The target is a TonB C-terminal domain-containing protein from Mucilaginibacter.

Target sequence: MKRIIFIIALISLYSCAFAQKKDAGTKAQPKRELPAPFKGGIDTLFQFFKDNLTVSPQIIKAKATGLAMFKLTVDSKGMITSIVVYYADDYLLTQPAIDALRRTNGKWVIPSEVSSYDFIVQFSFNYKPDTSIRPAALKAILDYYQHHSPINATDQVPLNYATLLPTIIVNYE

Starting antibody Fv, numbered sequentially along its heavy (H:) and light (L:) chains: VH: QVQLQESGPGLVKPSQTLSLTCSFSGFSLSKGLEYVGWIRQPSGKGLEWLAHIYGYDYKYYNPSLKSRLTISKDTSKNQVSLKITSVTAADTAVYFCAHVILTKSQFRYWGQGTLVTVSS VL: DIQMTQSTSSLSASVGDRVTITCRASQSINGLVNWYQQKPGKAVKLLIYYASNLQSGVPSRFSGSGSGTDYTLTISSLQQEDFATYFCQQSYSYLWTFGQGTKLEIK

Structure prediction before any mutation:
């Protein structure tokens, strides 16, 4: 079953994670070398989620909407070592996001002087029906908010250093 | 801490329904991102994933067996059940249940397994 | 679905040997491979997840590596208790599949 998924990414205002080379030898510079966090750059990251995130039948049936936020821990080879659900407006939103995140394994880039690094990845799911069915869609959205099941974080650890990625926008019909 | 144990009939006749129960402790399926899955191993053969279920009743089935499988849970008893209809000798195997965490997609804790033989 | 192939069904080795067990996926799976150890009469044990992460409580002589379609489990110095059957498993697809297994036997 094919879905029309519109992914609209918000550009992060953060230009770098605070990771400092010990032997830089110059004054601190705003242009310290921090790698683009995803192989192929930010546009490749957005295209990856467009191609690999499939909205589940359960989400479509429920007209589920809201945020899902994750901490992703990555090693020096770009391999995922941990995914933690920090928050989700509904547990239903976690499965397609986690599946897409797992498929990014091996595609991350972290600063060269660390062995582990955290990324904060947030998904926004939005039910966007055709205008011809808008009154029924409004009712479905309201019914959803009355019955959704939010999740709190199950592993709340302090961040050492992390990069906040642009929000991944998932529009579905 | 996490423990799982399978129970089943031992012997089932062809064409009947095989019913298995996994009893577990040390986690709950009522909420969260935890699964129970079923895996089987025919004698001298590899492992075959059958199905899993996680909180709020989401169910996944091996498509080669989907029409014959039913997985269900009873969260008050910490039990997960698997039914396989219309069994044949090909369904003779050791059946395992295992604990799965969605964010790691792994079978971390396994039961000891229970042998089911399909024979006239 | 994604097929996992362990081309070696049986491997003989001596205590102290370095042993490598291989697994090939029918498509690229981005390192989403787990490795398991099975001994007769014992619960199956997870060794490695996400291709190279050592599960807590697993001896450091076990390691995993690989990318794309080709993955390996290595035991750097084989011990008596390591004689068992080893399975790989992919978790890239929601239809999780296992390799056929590689039985590691005493020589």
């Amino acid at each position: 079953m094919k879905r029309i998924i519109f992914i609209i990414a918000l550009i992060s205002l953060y230009s770098c994670a605070f990771a400092q080379k010990k032997d830089a030898g110059t004054k601190a510079q705003p242009k310290r070398e921090l790698p683009a966090p995803f192989k192929g750059g930010i546009d490749t990251l957005f295209q990856f989620f467009k191609d690999n995130l499939t909205v589940s039948p359960q989400i479509i049936k429920a007209k589920a909407t809201g945020l899902a936020m994750f901490k992703l821990t990555v090693d020096s080879k770009g391999m995922i070592t941990s995914i933690v659900v920090y928050y989700a407006d509904d547990y239903l939103l976690t499965q397609p996001a986690i599946d897409a995140l797992r498929r990014t394994n091996g595609k991350w880039v972290i600063p060269s002087e660390v062995s582990s690094y955290d990324f904060i990845v947030q998904f926004s799911f939005n039910y966007k029906p055709d205008t011809s069915i808008r009154p029924a869609a409004l009712k479905a959205i309201l019914d959803y908010y009355q019955h959704h099941s939010p999740i709190n974080a199950t592993d709340q650890v302090p961040l050492n250093y992390a990069t906040l990625l642009p929000t991944i926008i998932v529009n579905y019909e | 801490q996490v423990q799982l144990q399978e129970s089943g009939p031992g012997l089932v006749k062809p064409s009947q329904t095989l019913s298995l129960t996994c009893s577990f402790s040390g986690f709950s399926l009522s909420k969260g991102l935890e699964y129970v899955g079923w895996i089987r191993q025919p004698s001298g053969k590899g492992l075959e994933w059958l199905a899993h279920i996680y909180g709020y009743d989401y169910k996944y089935y091996n498509p080669s067996l989907k029409s014959r499988l039913t997985i269900s849970k009873d969260t008050s008893k910490n039990q997960v059940s698997l039914k396989i209809t219309s069994v044949t000798a090909a369904d003779t195997a050791v059946y395992f249940c295992a604990h799965v965490i969605l964010t790691k997609s792994q079978f971390r804790y396994w039961g000891q397994g229970t042998l089911v033989t399909v024979s006239s | 679905d994604i097929q996992m192939t362990q081309s070696t069904s049986s491997l003989s080795a001596s205590v102290g040997d370095r042993v490598t067990i291989t697994c090939r996926a029918s498509q690229s799976i981005n390192g989403l491979v787990n490795w398991y150890q099975q001994k007769p009469g014992k619960a199956v044990k997870l060794l490695i997840y996400y291709a190279s992460n050592l599960q807590s409580g697993v001896p450091s002589r076990f390691s995993g590596s690989g990318s794309g379609t080709d993955y390996t489990l290595t035991i750097s110095s084989l011990q008596q208790e390591d004689f068992a059957t080893y399975f790989c498993q992919q978790s890239y697809s929601y239809l999780w599949t296992f390799g056929q297994g590689t039985k590691l036997e005493i020589k």

All structures and binding effects here were computed rather than measured, so experiments might tell a different story.

The first variant combined H:p.Tyr60Asn with L:p.Leu32Ile and was predicted to diminish binding relative to the starting template. L:Leu32, in CDR-L1, had rested against target Arg102, Arg103 and Asn105, while H:Tyr60, in CDR-H2, only grazed target Gln95. Isoleucine branches closer to the backbone and may have fitted less well, but the variant gave no reliable pose, and neither swap could be blamed individually.

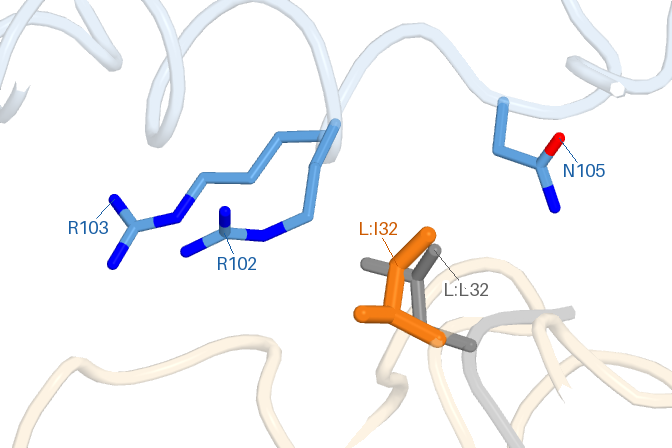
L:p.Leu32Ile beside target Arg102, Arg103 and Asn105, with the old side chain in gray, the new one in orange and target residues in blue. Each close-up shows one of several predicted models, with close polar atoms joined by dashes; only those that persist from model to model count as bonds in the text.

With L:p.Tyr92Glu, in CDR-L3, the modelled interaction got much weaker. The tyrosine had lain against target Arg103 and hydrogen-bonded to it through the backbone. Glutamate near arginine might suggest a salt bridge, yet no dependable complex emerged. Possibly the carboxylate lost contact with water without reaching a geometry that repaid the cost.

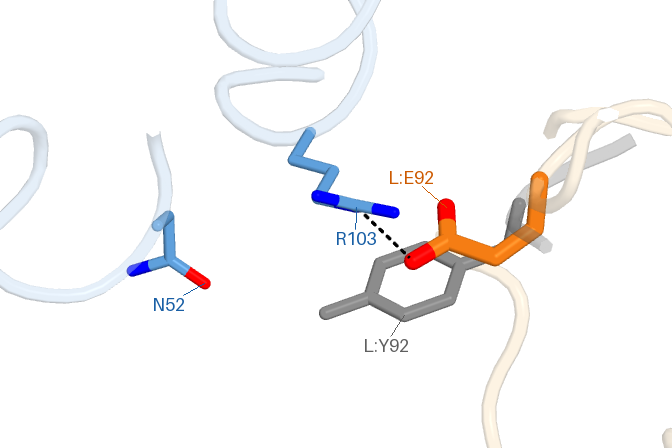
L:p.Tyr92Glu with target Asn52 and Arg103.

H:p.Leu33Val, in CDR-H1, was predicted to be harmful. Leucine had made a hydrophobic contact with target Val85. Valine is also nonpolar but one carbon shorter, so it may have failed to reach, although the variant's placement was too uncertain to confirm this.

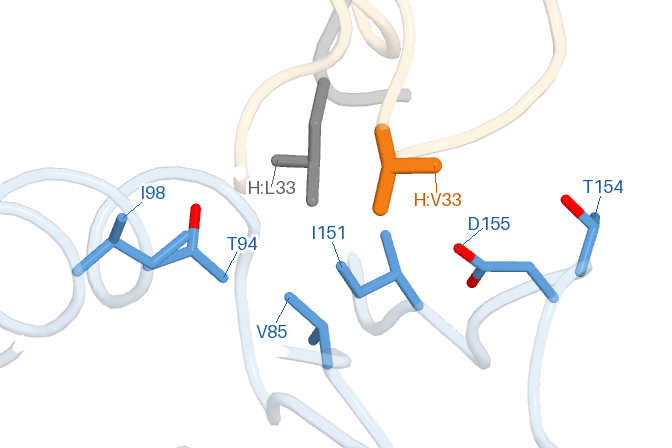
H:p.Leu33Val among target residues including Val85, Thr94, Ile98 and Ile151.

Pairing H:p.Tyr60Asn with L:p.Tyr92Asn was predicted to be tolerated, with about the same binding, and the template stayed as it was. H:Asn60 formed hydrogen bonds to target Gln58 and Gln95. L:Asn92 kept the backbone bond to target Arg103 but gave up the ring's packing, and L:Asn30 lost its bond to that arginine's backbone. The gains and losses may have cancelled.

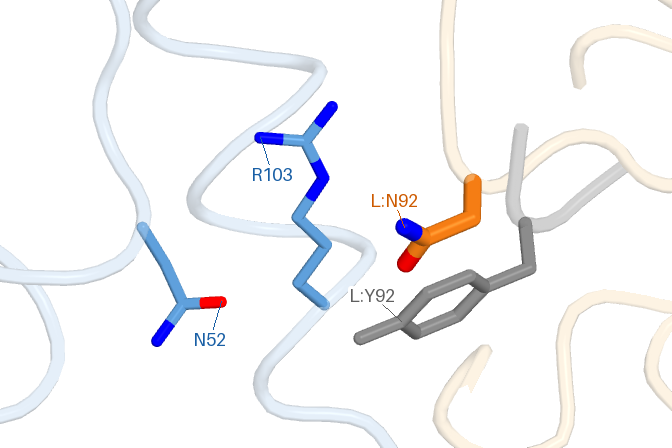
L:p.Tyr92Asn with target Asn52 and Arg103.

The L:p.Asn30Tyr variant was expected to be a far weaker binder. This CDR-L1 asparagine had hydrogen-bonded to the backbone of target Arg103, while its own backbone bonded to target Asn105. No trustworthy pose was found with tyrosine. A compact amide suits a close approach to a main chain, which a bulky ring probably could not reproduce.

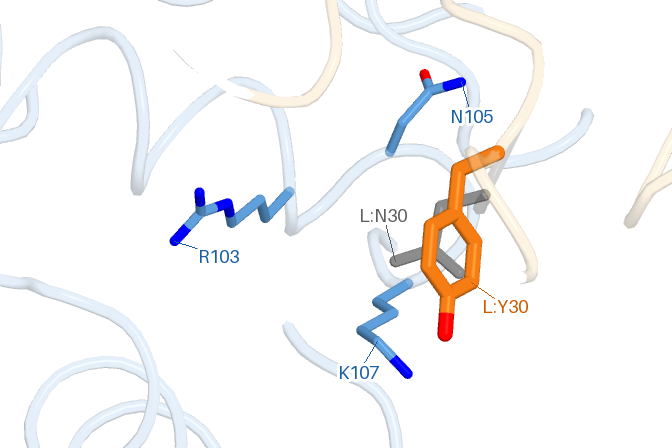
L:p.Asn30Tyr near target Arg103, Asn105 and Lys107.

H:p.Thr103Tyr together with L:p.Leu32Glu was predicted to be damaging. H:Thr103, in CDR-H3, had nestled against target Ile83 and Ile98, and L:Leu32 had covered target Arg102, Arg103 and Asn105. Crowding from the tyrosine and loss of leucine's nonpolar surface were both plausible causes, but the bound arrangement was unresolved.

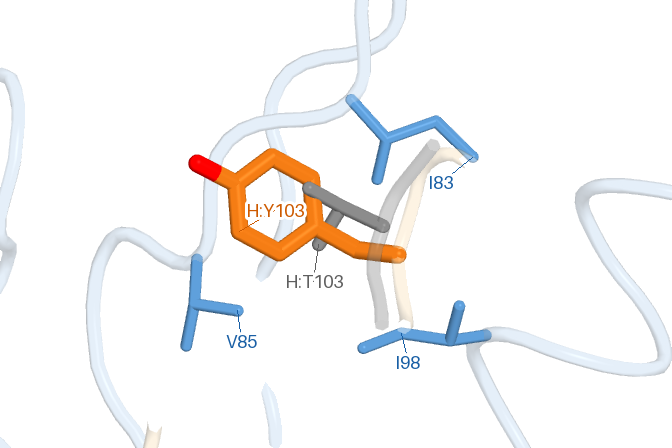
H:p.Thr103Tyr laid onto the earlier design's pose, with target Ile83, Val85 and Ile98.

H:p.Gly55Pro together with L:p.Asn53Arg was predicted to boost binding greatly, and this variant became the template. In CDR-H2, glycine had made no lasting contact, whereas proline sat against target Tyr91, and neighboring H:Tyr54 gained a hydrogen bond to target Gln95. In CDR-L2, asparagine had only brushed target Ile80 and Thr81, while the longer arginine leaned on Thr81. Proline may have stiffened its loop as well as adding surface, though the credit belonged to the pair.

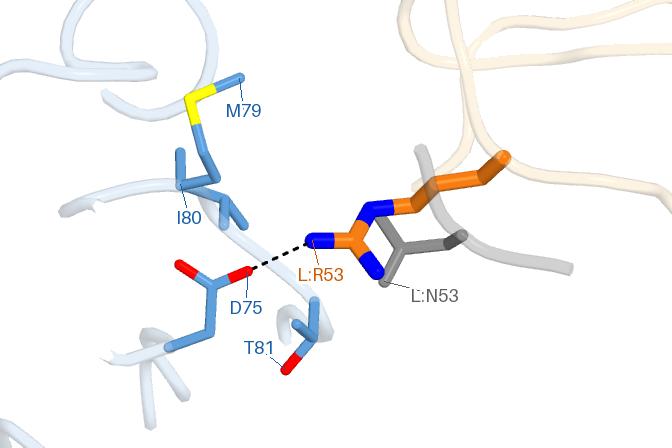
L:p.Asn53Arg with target Asp75, Met79, Ile80 and Thr81.

The CDR-H3 swaps H:p.Leu102Thr and H:p.Ser105Glu made the modelled interaction weaker. Leucine had touched target Tyr91, Gln95 and Ile98, but threonine reached only Ile98, and H:Tyr54 also came away from Tyr91. Glutamate still lay against target Arg102 but traded serine's hydrogen bond there for one to Gln95, and it sat close to target Asp99. Reduced packing and repulsion between the acids could both have contributed.

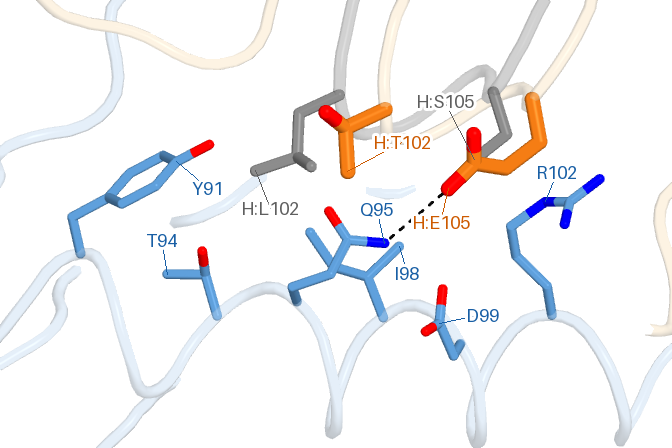
H:p.Leu102Thr and H:p.Ser105Glu with target Tyr91, Gln95, Ile98, Asp99 and Arg102.

Combining L:p.Ser91Gln and L:p.Tyr92Glu was predicted to diminish binding sharply. L:Ser91 had hydrogen-bonded to target Arg102 through both backbone and side chain, next to the contact between L:Tyr92 and target Arg103. The variant could not be placed with confidence. Since the glutamate had already been very damaging in an earlier prediction, this said little about the glutamine.

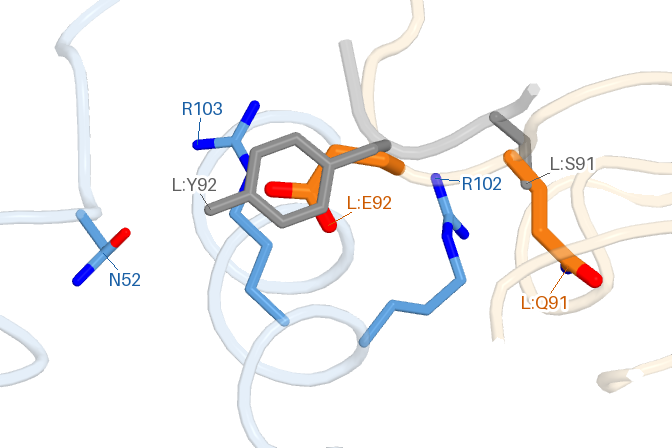
L:p.Ser91Gln and L:p.Tyr92Glu with target Asn52, Arg102 and Arg103.

A variant carrying H:p.Pro55Thr and L:p.Tyr50Phe was expected to be a much weaker binder. Threonine lost proline's contact with target Tyr91, H:Tyr58 also left that ring, and the bond from H:Tyr54 to target Gln95 disappeared. In CDR-L2, L:Tyr50 had skimmed target Ile80, Arg102 and Asn105, and phenylalanine settled onto Ile80, while H:Thr103 regained target Ile98. The losses clustered in CDR-H2, suggesting that proline had helped organize that loop.

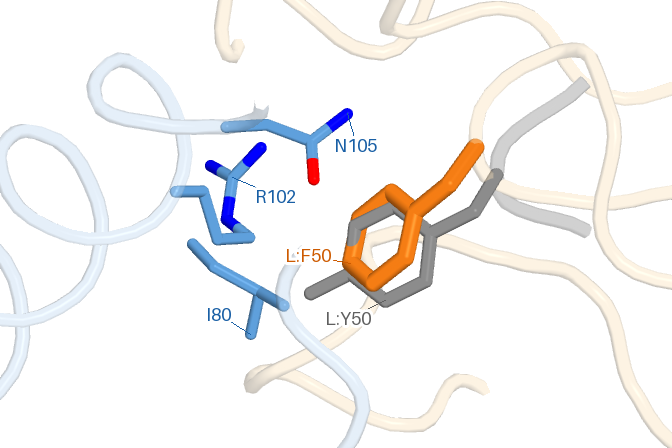
L:p.Tyr50Phe with target Ile80, Arg102 and Asn105.

H:p.Tyr58Leu plus H:p.Thr103Leu was predicted to be very harmful. H:Tyr58, in CDR-H2, had rested on target Tyr91 and Leu92, and H:Thr103 on target Ile83. No convincing complex was obtained. Both sites were offered a nonpolar side chain, so shape probably mattered beyond hydrophobicity in at least one of them.

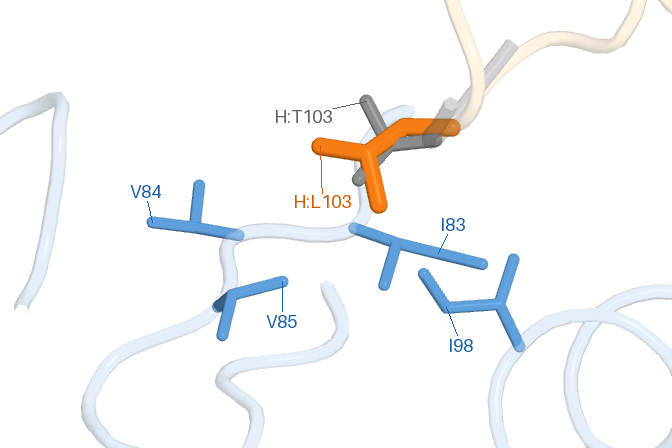
H:p.Thr103Leu with target Ile83, Val84, Val85 and Ile98.

On its own, H:p.Tyr60Asn was predicted to be advantageous, and it joined the template. Tyrosine had by now been packed against target Gln95, whereas asparagine made only glancing contact with target Gln58 and Gln95. A small amide may suit those polar neighbors, but the contacts did not clearly explain the gain. In hindsight, its light-chain partners in the earlier pairings were probably the liabilities, although the template had since changed.

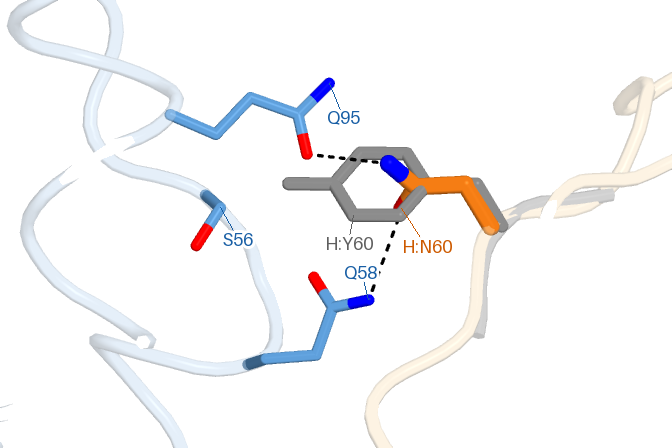
H:p.Tyr60Asn with target Ser56, Gln58 and Gln95.

With H:p.Tyr58Lys and H:p.Thr103Trp, the modelled interaction got far weaker. The template's contacts were again target Tyr91 and Leu92 for the tyrosine and target Ile83 for the threonine, and the variant found no well-defined pose. Lysine would bring charge to a largely nonpolar patch, and tryptophan might not fit where threonine did. Either could have been responsible.

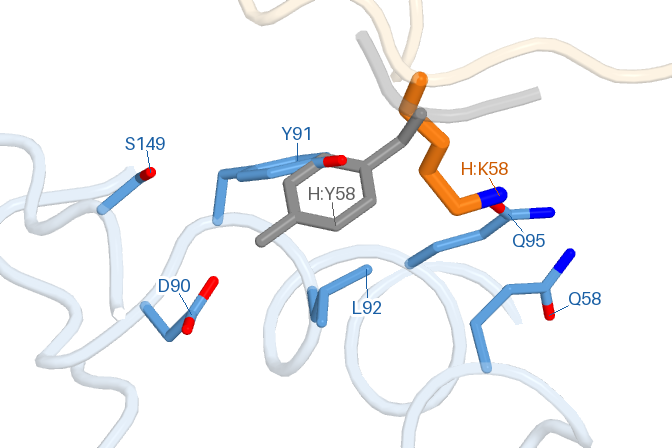
H:p.Tyr58Lys among target residues including Gln58, Asp90, Tyr91 and Leu92.

The single swap L:p.Tyr50Arg was predicted to be severely damaging. The ring had lain against target Ile80, and the arginine variant could not be reliably positioned. A flexible cation is likely a poor substitute against isoleucine, particularly with target Arg102 nearby.

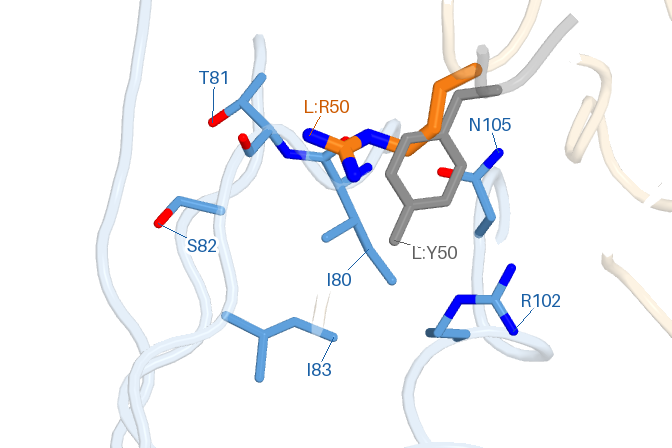
L:p.Tyr50Arg among target residues including Ile80, Ile83, Arg102 and Asn105.

H:p.Pro55Ala with L:p.Tyr50Phe was predicted to diminish binding. Alanine preserved the contact with target Tyr91, and phenylalanine kept target Ile80 while adding Arg102. Elsewhere, H:Leu33 gained target Thr94 and H:Leu102 lost Tyr91. These shifts did not readily explain the outcome. Proline's rigidity may have been missed, but both variants that removed it also removed the L:Tyr50 hydroxyl, so the effects could not be separated.

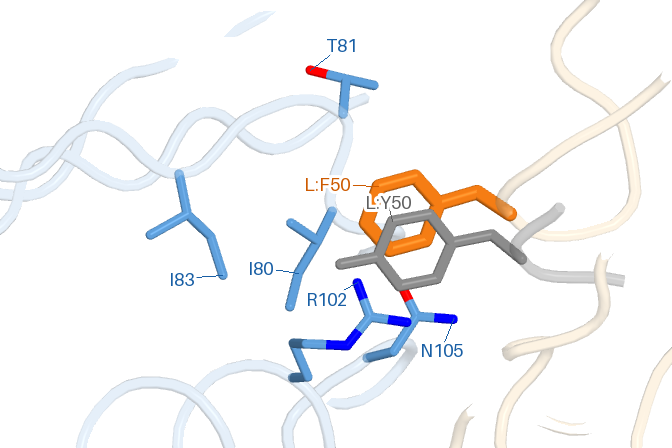
L:p.Tyr50Phe with target Ile80, Thr81, Ile83, Arg102 and Asn105.

The variant with H:p.Leu33Trp and H:p.Tyr54Asn was expected to be a weaker binder. Tryptophan retained leucine's contacts with target Val85 and Ile151 and added Tyr91 and Thr94. H:Asn54 stayed against Tyr91 and hydrogen-bonded to it, but lost tyrosine's packing and bond with target Gln95. H:Tyr35 also bonded to Tyr91 and H:Tyr58 reached target Gln58 and Gln95, while H:Tyr56 left target Ser149. The added contacts apparently did not make up for those lost, or for the strain of housing a larger ring.

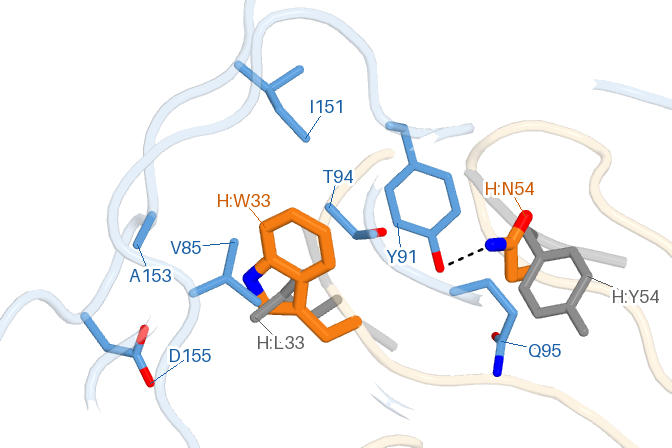
H:p.Leu33Trp and H:p.Tyr54Asn with target Val85, Tyr91, Thr94, Gln95 and Ile151.

H:p.Tyr35Gly with L:p.Tyr92Phe was predicted to be helpful, and both swaps entered the template. Neither H:Tyr35 nor H:Gly35, in CDR-H1, touched the target consistently, and phenylalanine kept tyrosine's packing and backbone bond with target Arg103. The differences lay elsewhere: the H:Gly32 backbone bonded to target Tyr91, H:Tyr56 reached target Ile151 and H:Tyr58 reached target Gln95. Hydrogen bonds from H:Ser105 to target Arg102 and from L:Asn30 to target Asn105 were lost. Removing the heavy-chain ring may have let nearby loops resettle, but neither swap was tested alone.

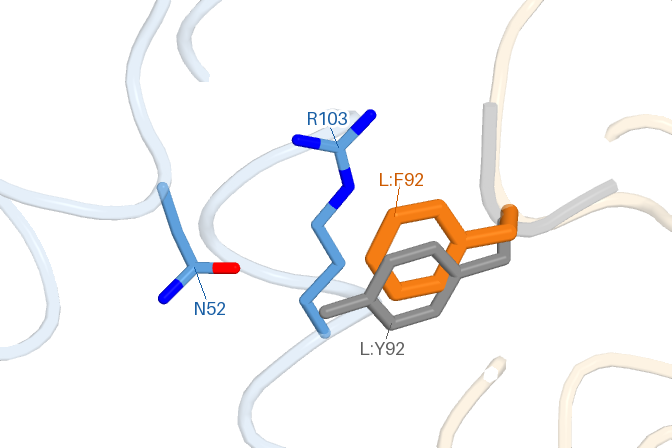
L:p.Tyr92Phe with target Asn52 and Arg103.

That variant was the best overall and was expected to be a far stronger binder than the start. It carried H:p.Tyr35Gly, H:p.Gly55Pro, H:p.Tyr60Asn, L:p.Asn53Arg and L:p.Tyr92Phe, and its interface was predicted with confidence.

Final sequence: VH: QVQLQESGPGLVKPSQTLSLTCSFSGFSLSKGLEGVGWIRQPSGKGLEWLAHIYPYDYKNYNPSLKSRLTISKDTSKNQVSLKITSVTAADTAVYFCAHVILTKSQFRYWGQGTLVTVSS VL: DIQMTQSTSSLSASVGDRVTITCRASQSINGLVNWYQQKPGKAVKLLIYYASRLQSGVPSRFSGSGSGTDYTLTISSLQQEDFATYFCQQSFSYLWTFGQGTKLEIK

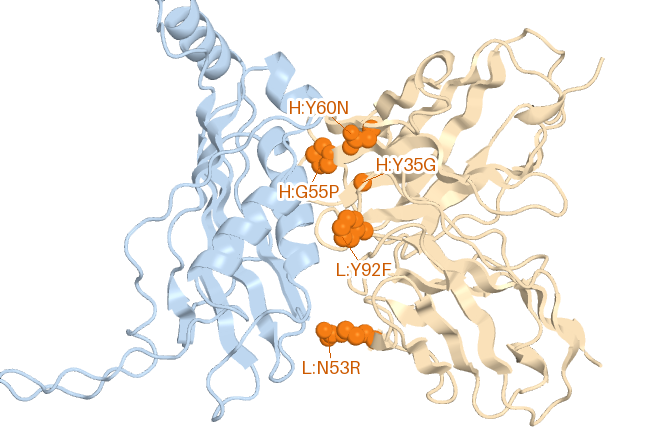
The whole final complex, with the target in pale blue, the binder in pale orange and side chains that differ from the start as orange spheres.

Taken together, the predictions favored a binder that surrounded target Tyr91 with rings and nonpolar side chains: H:Tyr54, H:Pro55, H:Tyr56, H:Tyr58, H:Leu33 and H:Leu102. Those leucines also reached target Val85 and Ile98, respectively, while compact H:Thr103 fitted against target Ile83 and Ile98. At the polar edge, a small amide was preferred, with H:Asn60 bonding to target Gln58 in the final model. Around target Arg102 and Arg103, the favored light chain used small hydrogen-bonding residues, L:Asn30 and L:Ser91, and uncharged packing surfaces, L:Leu32 and L:Phe92, with L:Tyr50 covering target Ile80. L:Arg53 and H:Gly35 were favored only as members of pairs, as were H:Pro55 and L:Phe92.

The clearest things to avoid, each predicted to be harmful alone, were glutamate at L:92, arginine at L:50, tyrosine at L:30 and valine at H:33. Paired swaps also argued, less directly, against enlarging H:Thr103, shrinking H:Leu102 or replacing H:Tyr54, H:Pro55 or H:Tyr58. Despite the target's arginines, every variant that introduced a glutamate near them was predicted to bind more weakly.